Nanobody variants against a gammaproteobacterial leucine-rich repeat protein

The target is a leucine-rich repeat domain protein from Gammaproteobacteria: MDTALKLDTLSPLGNLKHLELLHITNLKVADESLAFVEHLRSLKELQVSNQFPTEEYAALKAKCGDVKCTHFAPYIYSGLKCSNCGSGQAMVIGKRKPFVCPDCNPKKLEKYQSQFENMVENAT

The starting nanobody, numbered sequentially rather than by an antibody scheme, is: QLQLVESGGGLVQAGGSMRLSCAASGTISLYNMGWHRQAPGKQRELVAKIWARTIKYDDSVKGRFTISRDNTKNTVYLQMNSLKVEDTAVYYCAALLGGPYGPLYWGQGTQVTVSS

The predicted pose of the binder on its target:
């Protein structure tokens, strides 16, 4: 029987100054914060689920943009096909954000892109 | 299927300037657009990329090259100034949707040759 691992916060991980690779998938984080990541001075790669608010990913892109992370973007290509046109769906980055087909709904995806970019600018 | 066509390459003397263009067959506003180059016998390397308002350059071209785009013309540009012999390569336009797993499109390439 599988149970989801749940933690209140990941902030104690910010003390791991030599950590180079961090995977935080299959884990629920109650405070919904990635702020600790900016203190990981040796970090090269972050793998993370789409559970955090969009502004958390945008803040990390602004402060830790050299870290390899697929979620330092307004959206990512998913493996799901658009039922209308057969193209791929884009997963908008952030908690409870939708999947959007870039071919069928490009303006909706452009709006999310602009919102993400504004968040990145505001975090710098 | 996005089609990309580069133009503007050719022969230029060291210290000179050249502007490359990449015309796309469709809307580019959502794409992470980039220029890559490949010298003979070397691996293709990133030169510059533009994603909305975010721009990144390879260290070897910072201050000399400028990437820009015109979304109304679906065209991306690379302004190359202070050209050096080591900039000699085939330059390719690239378009990537949504990060490392999205569809990736390449142009056919345009030759840039910098003579001393």
């Amino acid at each position: 029987m599988d149970t989801a691992l749940k933690l209140d916060t990941l902030s104690p991980l910010g003390n791991l100054k030599h950590l180079e690779l961090l995977h935080i998938t299959n884990l629920k984080v109650a405070d919904e914060s990635l702020a600790f990541v900016e203190h990981l001075r040796s970090l090269k790669e972050l793998q993370v689920s789409n559970q955090f608010p969009t502004e958390e990913y945008a803040a990390l892109k602004a402060k830790c943009g050299d870290v390899k992370c697929t979620h330092f973007a307004p959206y990512i290509y998913s493996g799901l096909k658009c039922s209308n046109c057969g193209s791929g769906q884009a997963m908008v980055i952030g908690k409870r954000k939708p999947f959007v087909c870039p071919d069928c709904n490009p303006k909706k995806l452009e709006k999310y892109q602009s919102q993400f970019e504004n968040m990145v600018e505001n975090a710098t | 299927q996005l089609q990309l066509v580069e133009s503007g390459g050719g022969l230029v003397q060291a210290g000179g300037s050249m502007r490359l263009s990449c015309a796309a067959s469709g809307t580019i506003s959502l794409y992470n657009m980039g220029w890559h180059r490949q010298a003979p016998g070397k691996q293709r390397e990133l030169v510059a990329k533009i994603w909305a308002r975010t721009i990144k350059y390879d260290d070897s071209v910072k201050g000399r090259f400028t990437i820009s785009r015109d979304n109304t013309k679906n065209t991306v540009y690379l302004q190359m100034n202070s050209l050096k012999v080591e900039d000699t390569a085939v330059y390719y336009c690239a378009a990537l949707l949504g990060g490392p797993y999205g569809p990736l499109y390449w142009g056919q390439g345009t030759q840039v040759t910098v003579s001393s």

All structures and shifts in binding described here are computed, not measured.

Round 1. Together, R53T and G98S leave the binder's predicted hold on the target looser than that of the starting design, which remains the reference. In the binder's CDR2, R53 forms salt bridges with target E117 and E121 and a hydrogen bond to N118, while G98 in CDR3 only grazes target Y75, I76 and Y77. A short, neutral threonine cannot replace those salt bridges, but the variant has no reliable pose, and either change could be responsible.

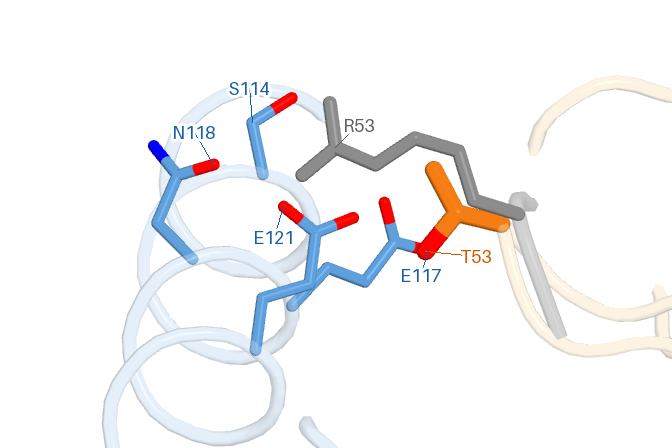
R53T laid onto the reference pose, with the old side chain in gray, the new one in orange, and target S114, E117, N118 and E121 in blue. Each close-up shows one of several predicted models, with close polar atoms joined by dashes; some don't hold up in repeat predictions, and the text doesn't count them.

Round 2. The predicted consequence of G98I is weakened binding. The binder's glycine lies lightly against the target strand that runs from Y75 to Y77. The isoleucine variant cannot be placed with confidence, so the reason is an inference: a branched side chain may crowd the strand, or CDR3 may need a backbone shape that glycine adopts more easily.

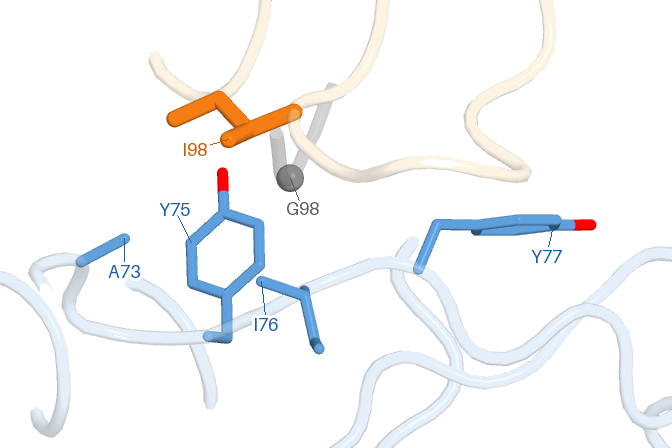
G98I beside target A73, Y75, I76 and Y77.

Round 3. If the binder undergoes T54S, its complex with the target is expected to form about as readily. T54 in CDR2 just brushes target K61, whereas serine makes a hydrogen bond to it, and binder R53 adds a backbone hydrogen bond to target E117. Exposed hydrogen bonds often gain little over bonds to water, which may explain the tie. The reference keeps its threonine.

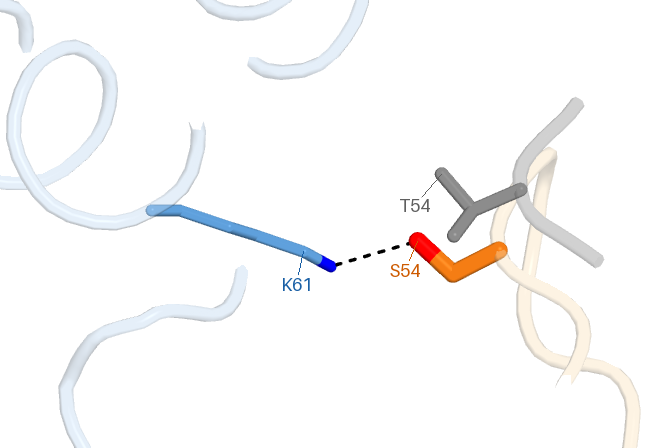
T54S beside target K61.

Round 4. According to the structural model, P103S decreases binding to the target. The binder's P103, in CDR3, rests against the ring of target Y77. No dependable pose emerges for the variant, but serine plausibly gives up both a nonpolar surface suited to that ring and the stiffness that proline lends a loop.

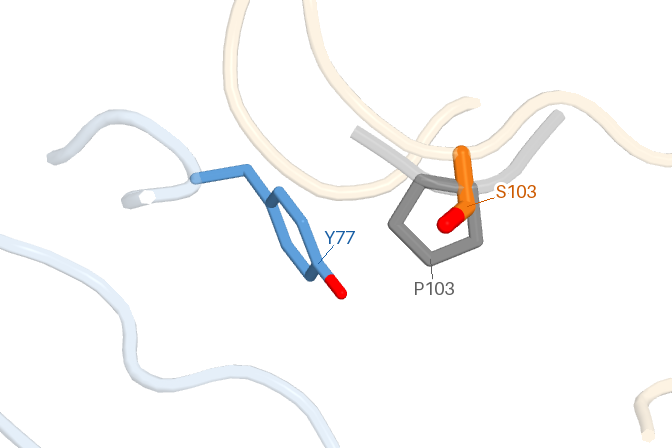
P103S laid onto the reference pose, with target Y77.

Round 5. L97H leaves the binder's modelled grip looser than the reference's. L97 in CDR3 sits against target Y75 and P102, whose rings make good partners for a hydrophobic side chain. Histidine is flatter and more polar, and probably suits this patch less well, though where it would sit is uncertain.

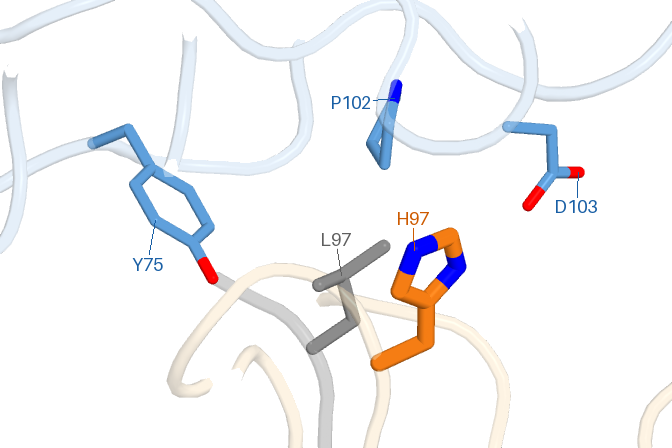
L97H near target Y75, P102 and D103.

Round 6. The computed consequence of G102S is greatly strengthened binding, and this variant becomes the reference. The binder's G102, in CDR3, hardly reaches target Y77, and the serine has no consistent target contact of its own. What appears instead is packing between binder L97 and target Y77. Serine restricts the backbone more than glycine does, so it may settle the loop in a shape that presents its neighbors better.

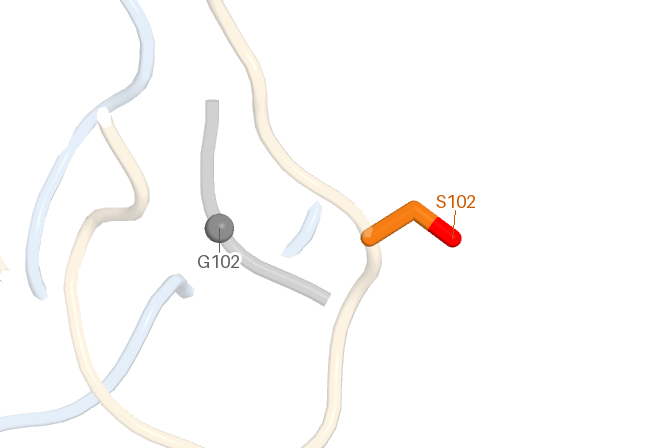
G102S, with the earlier binder laid onto the new pose and no target residue near enough to draw.

Round 7. With L97T, the complex is predicted to form far less readily. In the new reference, the binder's leucine nestles among target Y77, A90 and P102. Threonine is shorter and carries a hydroxyl, so it likely fills this nonpolar patch poorly, although the variant yields no trustworthy pose to confirm that.

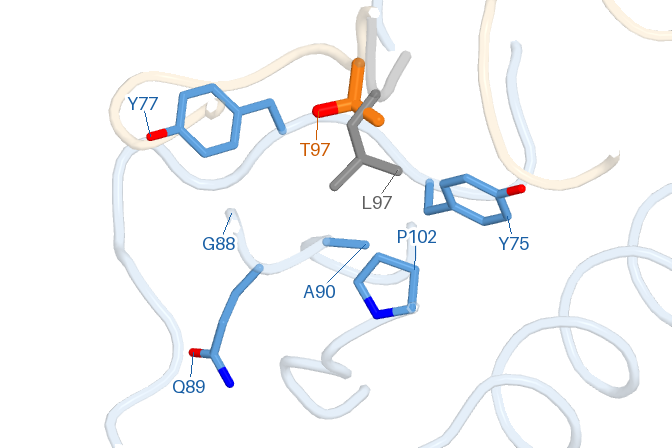
L97T laid onto the reference pose, among target residues including Y75, Y77, A90 and P102.

Round 8. In the model, K56E and L104Y together increase binding, and both are carried forward in a new reference. Neither binder position, 56 in CDR2 or 104 in CDR3, touches the target consistently before or after. Nearby, binder Y101 now lies against target K68, C69 and T70, while binder P100 loses its contact with T70. This suggests that CDR3 rearranges, but the gain cannot be assigned to either change alone.

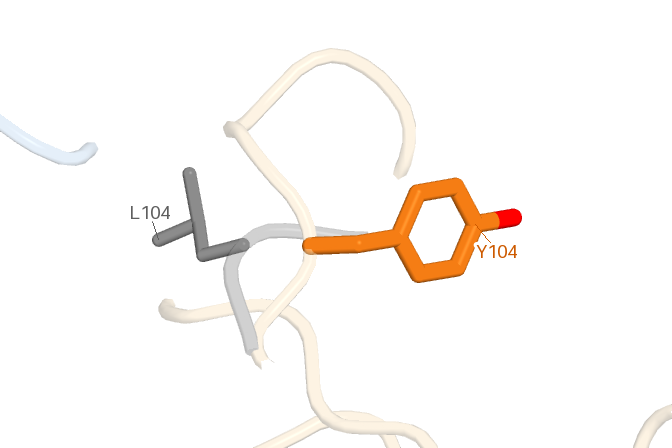
L104Y, with the earlier binder laid onto the new pose and no target residue within drawing range.

Round 9. S102T leaves the predicted hold far looser than the reference's. The binder's serine now skims target I76 and Y77, and threonine makes no lasting contact. Elsewhere, binder S29 loses its hydrogen bond to target E110, while binder R53 gains a salt bridge with target E121 and binder L97 a backbone hydrogen bond with target Y77. These mixed shifts do not explain so large a drop.

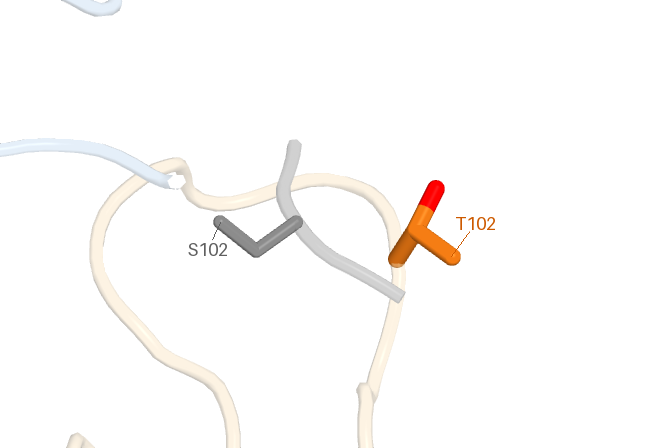
S102T, with the earlier binder laid onto the new pose and no target residue close enough to show.

Round 10. Pairing L30I with S102W results in weakened binding, by the model's estimate. L30 in CDR1 is surrounded by target Y75, P102, P106, L109 and E110. Isoleucine keeps most of this, including a backbone hydrogen bond to Y75, but no longer packs against that tyrosine. The tryptophan finds no steady partner. Binder A52 and R53 gain contacts with target E117 and E121, respectively, and binder Q1 loses a backbone hydrogen bond to target S87. Either change could account for the decline.

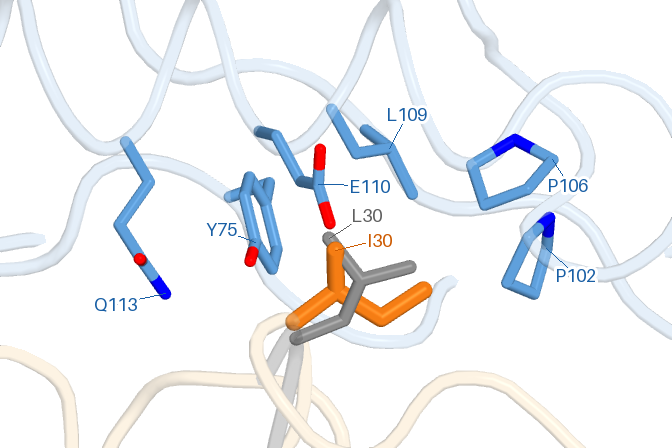
L30I among target Y75, P102, P106, L109, E110 and Q113.

Round 11. If the binder takes on L30Q, the complex is expected to form much less readily. The target pocket around this leucine, lined by Y75, P102, P106 and L109, is largely hydrophobic. The variant's placement is unresolved, but burying a polar amide there would probably cost hydrogen bonds to water that the pocket cannot repay.

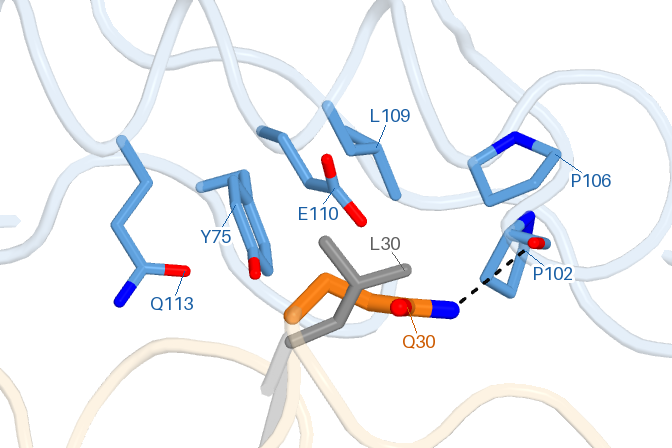
L30Q with target Y75, P102, P106, L109, E110 and Q113.

Round 12. According to the prediction, G98R with Y101F sharply decreases binding. In the reference, binder G98 lightly touches target A73 and Y75, and binder Y101 leans on target K68, C69 and T70. Phenylalanine removes only a hydroxyl, whereas arginine adds bulk and charge where isoleucine has already fared poorly. That makes G98R the likelier cause, but the pair is not separated and gives no reliable pose.

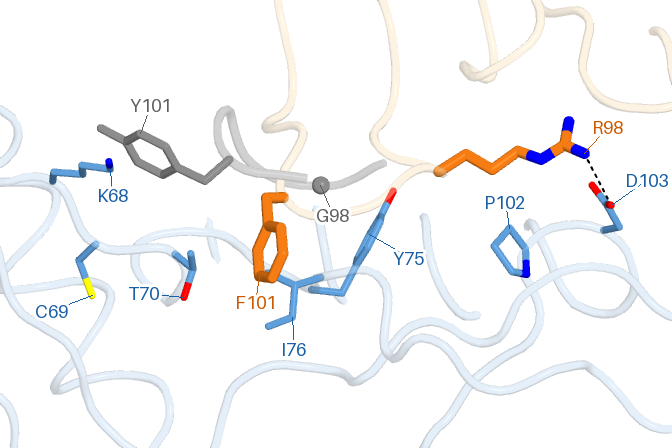
Y101F and G98R with target residues including K68, C69, T70, Y75 and I76.

Round 13. L30W leaves the binder's computed hold much looser than the reference's. Tryptophan is hydrophobic, but its rigid double ring is probably too large for the space leucine occupies between target Y75, P102, P106 and L109. The model settles on no clear arrangement. Taken with the glutamine result, this suggests that the pocket selects for shape as well as nonpolar character.

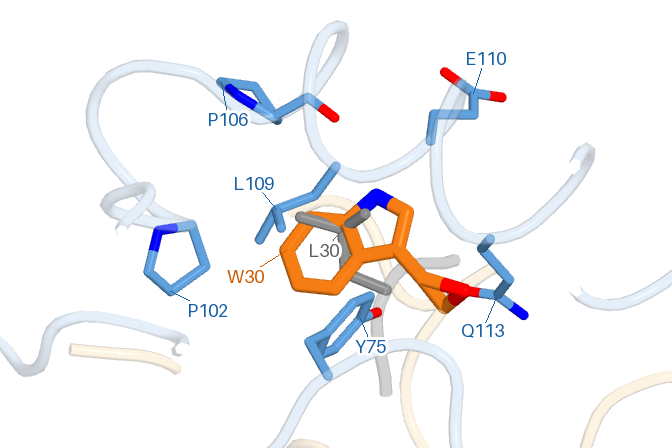
L30W shown with target Y75, P102, P106, L109, E110 and Q113.

Round 14. The expected consequence of Y31V with Y101W is greatly weakened binding. Binder Y31 in CDR1 makes only glancing contact with target P102, while binder Y101 covers the target stretch from K68 to T70. Valine may remove support for CDR1, or tryptophan may fit that stretch poorly. Without a dependable pose or either change alone, the question stays open.

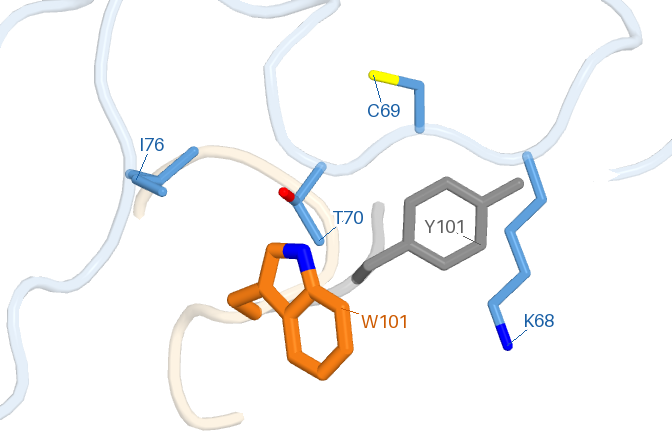
Y101W laid onto the reference pose, with target K68, C69, T70 and I76.

Round 15. With S29T, the modelled complex forms far less readily. S29 in CDR1 makes a hydrogen bond to E110 and a backbone hydrogen bond to Q113, both on a target helix. Threonine keeps the hydroxyl, so these contacts alone do not explain the loss. Its extra methyl may disturb the loop just beside binder L30, though the variant's pose is too uncertain to tell.

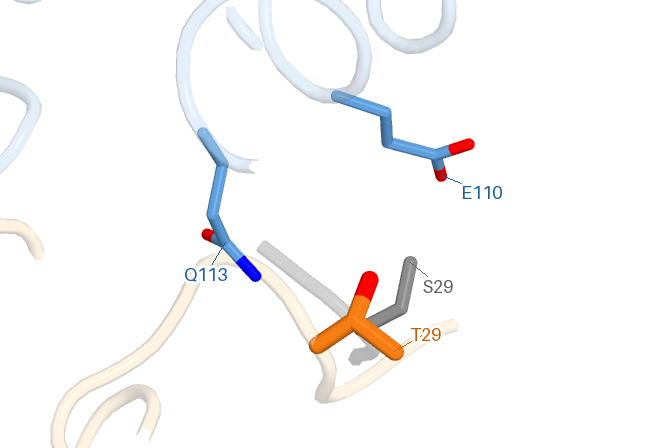
S29T beside target E110 and Q113.

Round 16. The structural model indicates that L97S greatly decreases binding. In this reference, the binder's leucine contacts target Y75, Y77, A90 and P102, a surface that a small, polar serine is unlikely to cover. Like histidine and threonine before it, serine gives no convincing pose, and all three point to a need for nonpolar bulk here.

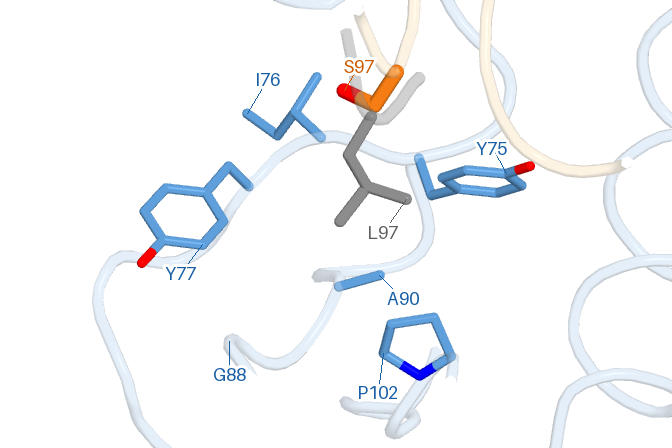
L97S laid onto the reference pose, near target residues including Y75, Y77, A90 and P102.

Round 17. I28V leaves the predicted hold tighter, and the variant becomes the reference. Neither residue at this CDR1 position contacts the target steadily. Elsewhere, binder Q1 trades its backbone hydrogen bond to target S87 for one with C85, binder L2 takes up a backbone hydrogen bond to S87, and binder Y31 settles against target P102. Binder T27 loses its packing against target P106, and binder S29 its bond to target E110. The smaller side chain may let CDR1 and the nearby N-terminus seat differently.

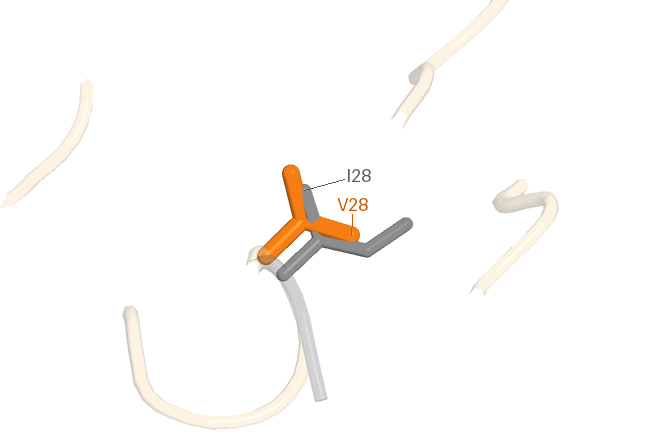
I28V, with no target residue near enough to draw.

Round 18. The predicted consequence of S102G is weakened binding, so the serine stays. By now binder S102 rests against target Y77, a contact that glycine does not keep. Binder L2 also loses its backbone hydrogen bond to target S87, although binder L97 regains packing against target Y75. The reversal agrees with round 6, showing that the preference for serine survives the intervening changes.

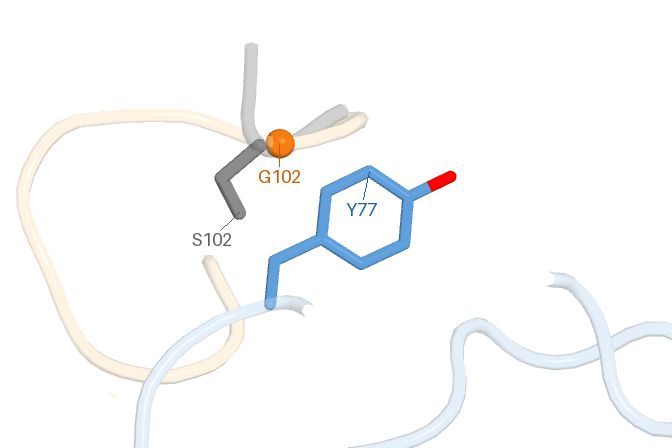
S102G beside target Y77.

The best design overall is the one from round 17. It carries I28V, K56E, G102S and L104Y, has a confidently modelled interface, and is predicted to bind far better than the start: QLQLVESGGGLVQAGGSMRLSCAASGTVSLYNMGWHRQAPGKQRELVAKIWARTIEYDDSVKGRFTISRDNTKNTVYLQMNSLKVEDTAVYYCAALLGGPYSPYYWGQGTQVTVSS

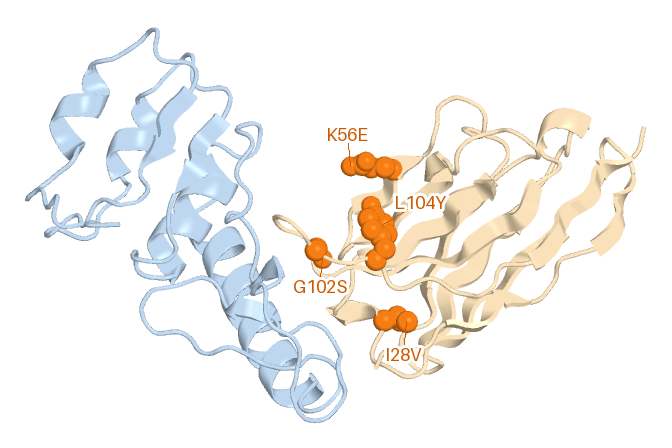
The whole final complex, with the target in pale blue, the binder in pale orange, and side chains that differ from the start as orange spheres.

Against this target, the predictions favor a binder anchored by two leucines. Binder L30 fills the pocket formed by target P102, P106, L109 and E110 and makes a backbone hydrogen bond to Y75, while binder L97 covers target Y77, A90 and P102. Both sites appear to want a medium-sized hydrophobic side chain. Around them, rings provide further packing: binder W51 against target P74 and Y75, binder Y31 against target P102, binder P100 against target T70, and binder P103 against target Y77.

The favored polar contacts run largely through backbone atoms. They join binder G98 to target Y77, binder S29 to target Q113, binder Y105 to target G88, and the binder's N-terminus to target C85, S87 and D103. Residues with little direct contact matter too, probably by shaping the loops. On the binder, the predictions prefer serine at 102, valine over isoleucine at 28, and E56 with Y104 as a pair.

The binder changes to avoid, on these predictions, are polar residues at 30 or 97, tryptophan at 30, a bulky residue in place of G98, serine in place of P103, and even the single extra methyl of threonine at 29 or 102.